Scientist: The target is a Schlafen AlbA-2 domain-containing protein from the Terrabacteria group, possibly just one domain of it: MTLDEILSGESKNIEYKVELPKKSEKYMKTVIAFANTSGGNLIIGVDDKTGEVTGVDEKSVFQIMDSIADAVADSCEPQIIPDISFQSINDKCIVVVTIYPGMHRPYYLKNQGKQHGTYIRLGATSRPADSTKIRELEIEGSSF

The starting design is a 64-residue minibinder: SEEELEKIIKELASMDMSSGEKEELAKIFLKMADEDDIFAQLLMKVLAESRELQRLFRKVYRQQ

Where does it sit?

Colleague: Across a helical stretch of the target, E58 to D70, and a neighbouring strand, D83 to S88. The target's V61, F62, M65 and F86 form a hydrophobic patch bordered by charged residues, which the binder covers mainly with helices 3 and 4. All structures and binding effects here are computed predictions, not experimental findings.

Scientist: Call the best design so far the parent. What does R62->Y do in the binder's helix 4?

Colleague: It is predicted to be deleterious. Arginine forms a salt bridge with the target's D66. Tyrosine hydrogen bonds to the backbone of target F62 and D66, and the binder's Y61 gains a hydrogen bond to target Q63, but binder positions 58 and 62 both lose their salt bridges to D66. That charge pairing is probably worth more.

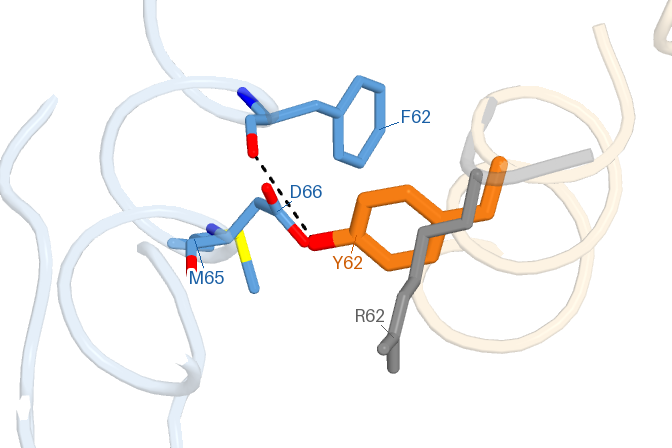
R62->Y beside target F62, M65 and D66, with the old side chain gray, the new one orange and target residues blue. Throughout, dashed lines are the polar contacts of just the one model drawn; only those that persist from model to model count as bonds in the text.

Scientist: And A48->M, in helix 3?

Colleague: This variant scores below the parent. Alanine lies against the target's F86, Q87 and S88, and methionine also reaches E58 and C93. However, the binder's D34 and A40 lose touch with target K59, and its M44 with target F62. The extra bulk may shift the helix.

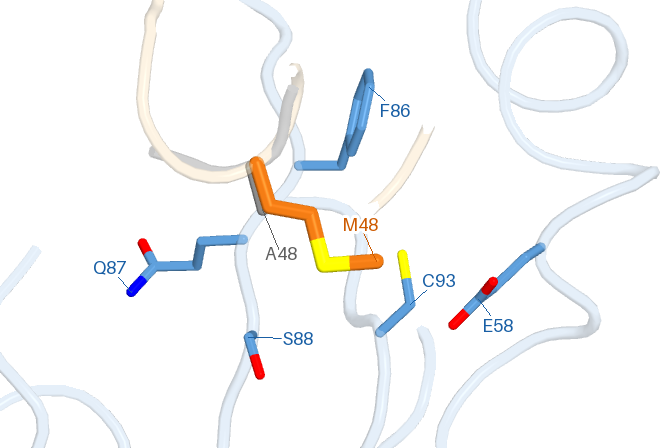
A48->M with target E58, F86, Q87, S88 and C93.

Scientist: What about M44->F together with A48->S?

Colleague: The pair is predicted to be neutral, so the parent stays. Phenylalanine covers the same target residues as methionine, E58, V61, F62 and F86, while serine keeps alanine's strand contacts. Presumably it helps that position 44 remains large and hydrophobic, and 48 small.

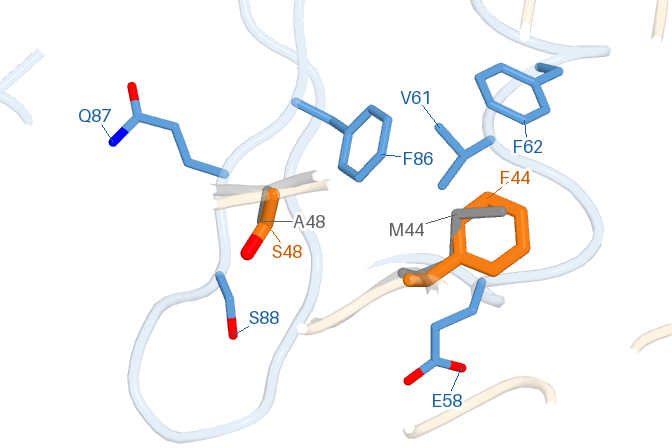
M44->F and A48->S with target E58, V61, F62 and F86 to S88.

Scientist: Suppose M44->Y is combined with Y61->I.

Colleague: Predicted affinity decreases. Tyrosine at 44 keeps methionine's partners, but isoleucine at 61 touches only target F62, giving up Q63. The binder's D34 and A40 also leave target K59. A hydroxyl in the hydrophobic patch or the missing ring at 61 could be responsible.

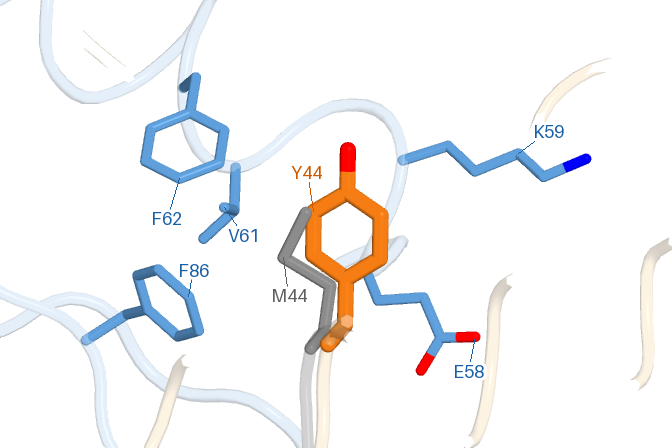
M44->Y with target E58, K59, V61, F62 and F86.

Scientist: How does Y61->Q fare alone?

Colleague: It is predicted to impair binding. Like isoleucine, glutamine keeps target F62 and loses Q63, and the binder's A40 again parts from target K59. Tyrosine's broad ring seems better at spanning this part of the target helix.

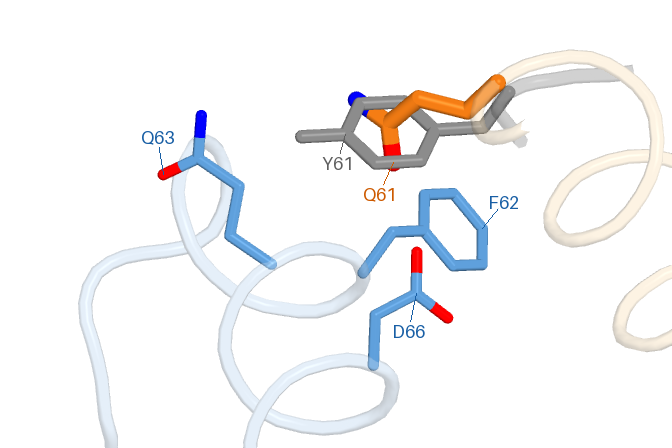
Y61->Q with target F62, Q63 and D66.

Scientist: What happens with R51->Q and Q54->W in helix 4?

Colleague: Predicted affinity decreases sharply. In the parent, R51 pairs with target D83 and rests on S85, while Q54 hydrogen bonds to the backbone of target F86. The variant cannot be placed reliably, so its contacts are unknown. Lost charge and added bulk are both plausible causes.

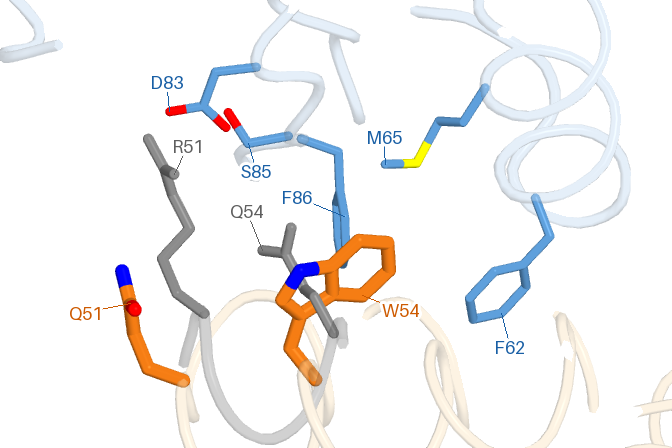
R51->Q and Q54->W with target F62, M65, D83, S85 and F86.

Scientist: And Q54->K by itself?

Colleague: The modelled interface deteriorates. Lysine keeps the hydrogen bond to the target's F86 backbone and adds one to S85. But the binder's R51 loses target D83 and S85, and its A40 loses K59. A second positive charge may push the nearby arginine away.

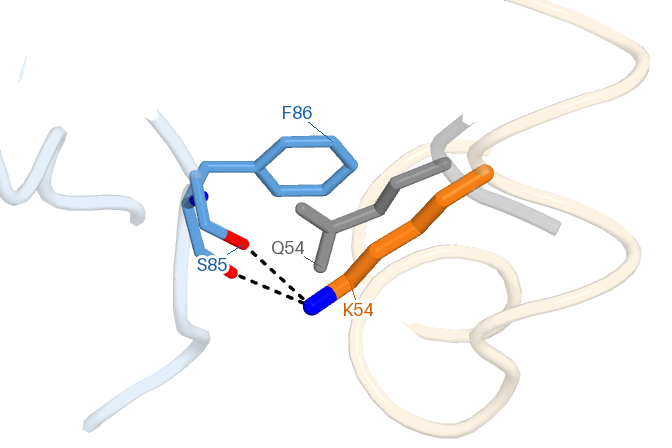
Q54->K with target S85 and F86.

Scientist: What do F39->M and A40->L do in helix 3?

Colleague: Together they are predicted to be beneficial, and this variant becomes the parent. Position 39 has no lasting target contact either way. At 40, alanine touches only target K59, while leucine also reaches E58, probably along the nonpolar stems of those side chains. The binder's R62 gains a salt bridge to target D70, although its D34 loses a backbone hydrogen bond with K59. Leucine is the more visible explanation, but neither mutation appears alone.

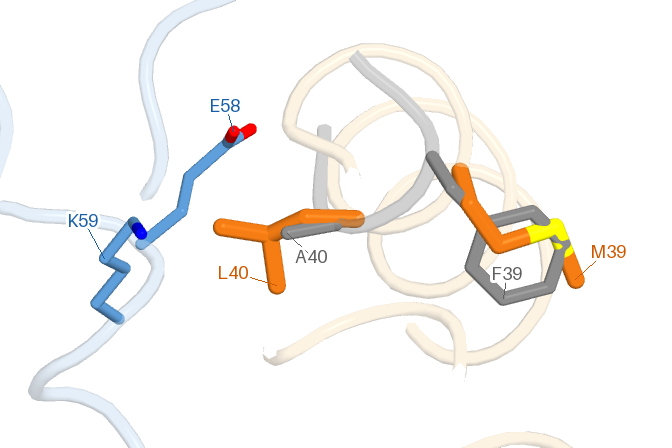
F39->M and A40->L with target E58 and K59.

Scientist: On that parent, what about V46->I?

Colleague: Predicted affinity is essentially unchanged. Neither side chain at this helix 3 position steadily touches the target, and the mutation is not carried forward.

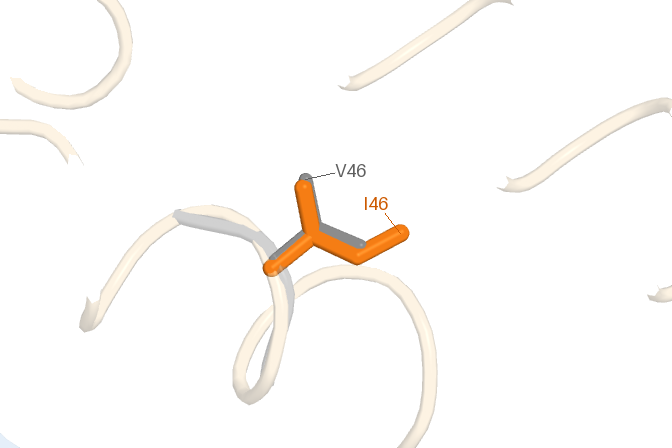
V46->I, with no target residue near enough to draw.

Scientist: How about Q41->I with Q54->F?

Colleague: That scores far below the parent, and no dependable binding arrangement emerges. The binder's Q41 only grazes target E58, whereas phenylalanine at 54 cannot make glutamine's hydrogen bond to the target strand. Both variants with an aromatic at 54 fare badly, which casts suspicion there, though each carries another mutation.

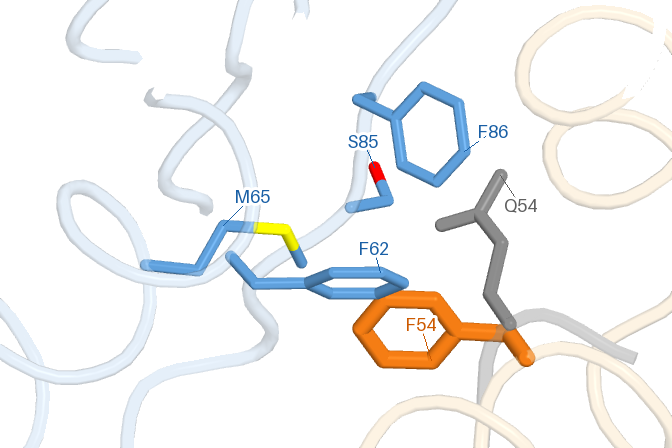
Q54->F with target F62, M65, S85 and F86.

Scientist: And M44->S?

Colleague: It is predicted to be strongly deleterious. Serine retains only target E58, losing V61, F62 and F86. A short polar side chain probably leaves a gap over the patch that methionine fills.

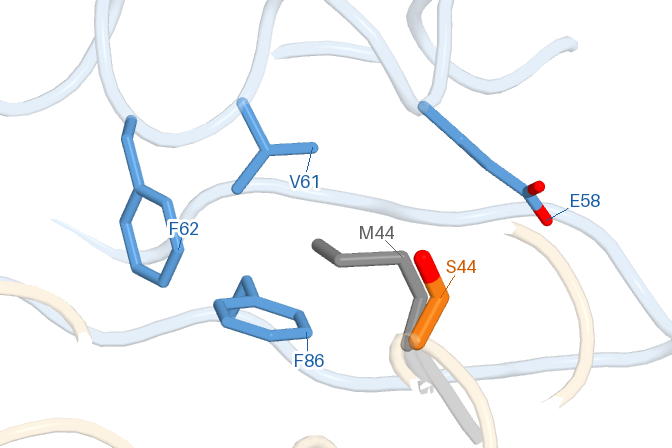
M44->S with target E58, V61, F62 and F86.

Scientist: What does A48->L do?

Colleague: The modelled interface deteriorates severely. Leucine touches target F86, Q87 and S88 just as alanine does, but the binder's R58 loses its salt bridge to target D66 and a hydrogen bond to the M65 backbone. Taken with methionine and serine, this suggests a tight spot where bulk disturbs contacts farther away.

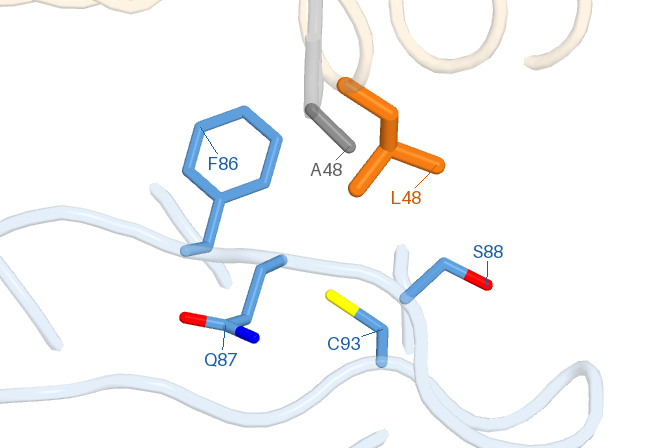
A48->L with target F86, Q87, S88 and C93.

Scientist: What about R58->F in helix 4?

Colleague: Predicted affinity increases, and this becomes the parent. Arginine lies on target F62 and M65, with polar bonds to D66 and the M65 backbone. Phenylalanine gives up those bonds and packs against F62, M65 and D66. The binder's L40 also loses target E58, and its A48 loses Q87 and S88. A ring probably covers the hydrophobic surface well enough to outweigh this, while the binder's R62 still pairs with target D66.

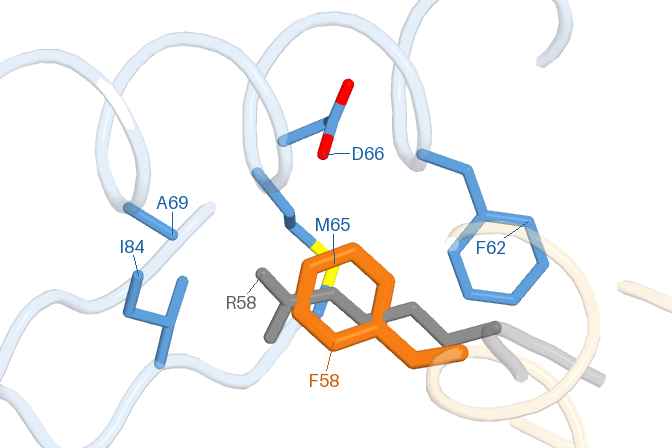
R58->F with target F62, M65, D66, A69 and I84.

Scientist: And L47->Q, in helix 3?

Colleague: It is predicted to impair binding greatly. Leucine bridges the target's F62 and F86. Glutamine keeps F86 and picks up Q87 but loses F62, and the binder's A48 comes away from target F86. An amide is probably a poor partner for those nonpolar rings.

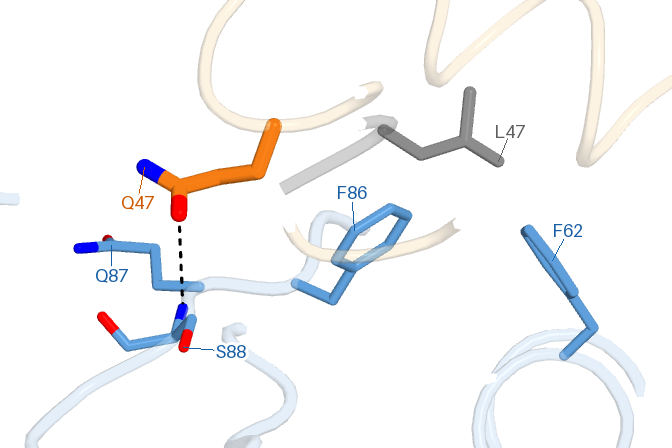
L47->Q with target F62, F86, Q87 and S88.

Scientist: How do Q41->K and F57->I fare together?

Colleague: They score below the parent. Lysine turns a glancing contact with target E58 into a salt bridge, and isoleucine still touches target F62, but the binder's A48 loses target F86. Isoleucine may fit less closely than the ring, though the contacts do not settle which mutation is costly.

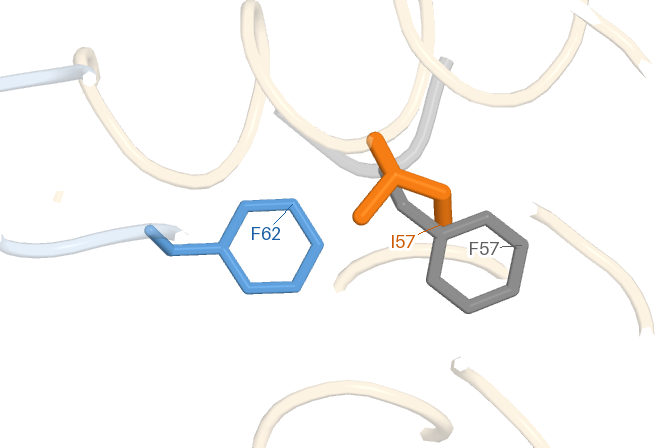
F57->I with target F62.

Scientist: What about D34->E in helix 2?

Colleague: That is predicted to be neutral and is not kept. In this parent, position 34 has no persistent target contact, and the longer acid adds none.

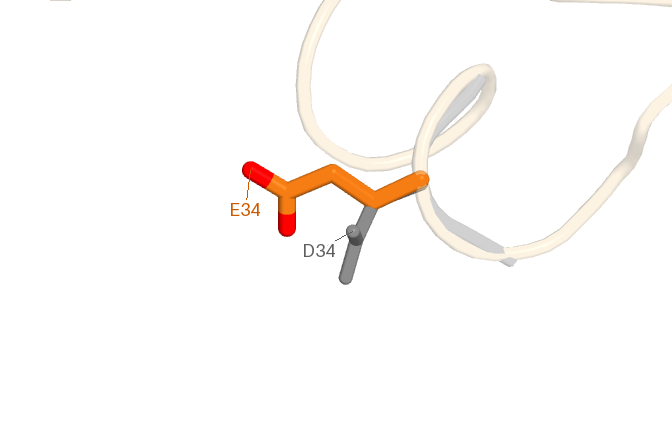
D34->E, with no target residue within drawing range.

Scientist: Suppose L47->Q is paired with F58->R.

Colleague: Predicted affinity decreases steeply. Arginine restores its salt bridge to target D66 and stays on M65, but neither new side chain touches target F62. L47->Q is already very costly alone, and the salt bridge does not rescue it.

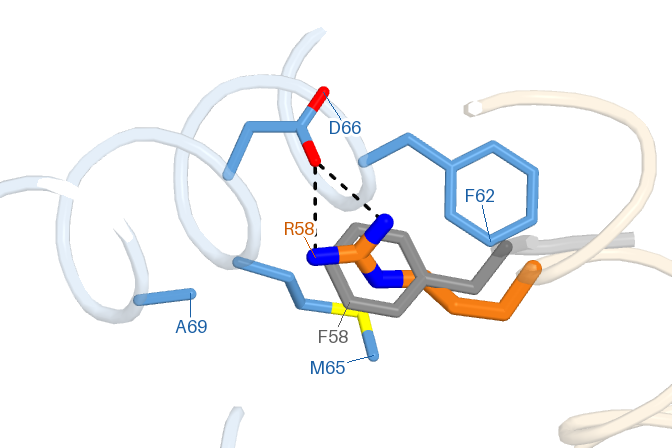
F58->R with target F62, M65, D66 and A69.

Scientist: And I38->V in helix 3?

Colleague: It scores level with the parent, which stays. Neither isoleucine nor valine here makes a steady contact with the target.

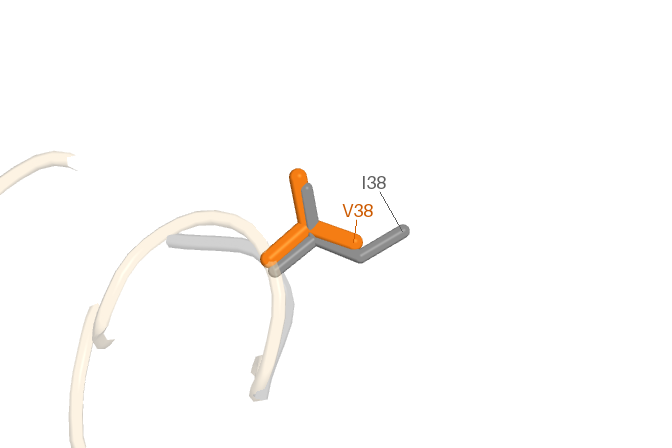
I38->V, with no target residue close enough to show.

Scientist: Which design is best overall?

Colleague: The one carrying F39->M, A40->L and R58->F. It scores far above the start, with a confidently predicted interface: SEEELEKIIKELASMDMSSGEKEELAKIFLKMADEDDIMLQLLMKVLAESRELQRLFFKVYRQQ

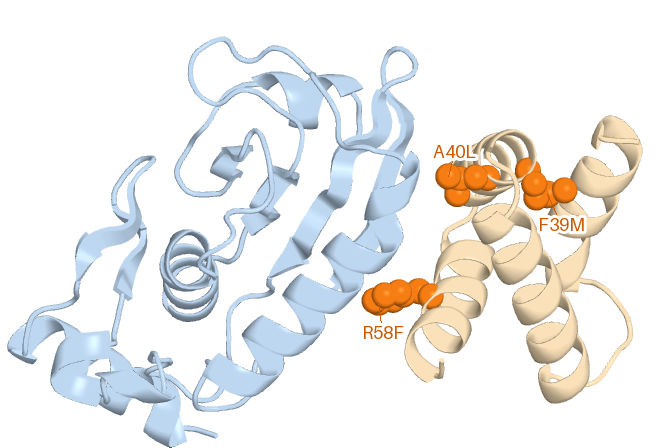
The final complex, with the target pale blue, the binder pale orange and side chains that differ from the start as orange spheres.

Scientist: So what does this target want from a binder?

Colleague: The predictions favor thorough hydrophobic coverage of its F62 and F86. The binder's L47 bridges them, M44 covers target V61 and F86, and L30, F57, F58 and Y61 gather around target F62. Position 44 suits a large nonpolar side chain, 58 does better with phenylalanine than arginine, and 61 prefers tyrosine. Position 48 should stay small, and leucine at 40, against target K59, is favored in combination with M39.

Around that core, the predicted interface uses polar partners: the binder's D37 for target K59, R51 for target D83, R62 for target D66 and D70, and Q54 for the backbone of target F86. The predictions argue against serine at binder position 44, glutamine at 47, bulk at 48, lysine and probably aromatics at 54, and tyrosine at 62. Conservative changes away from the interface make little difference, and a new hydrogen bond or salt bridge is no assurance of a gain when existing contacts are lost.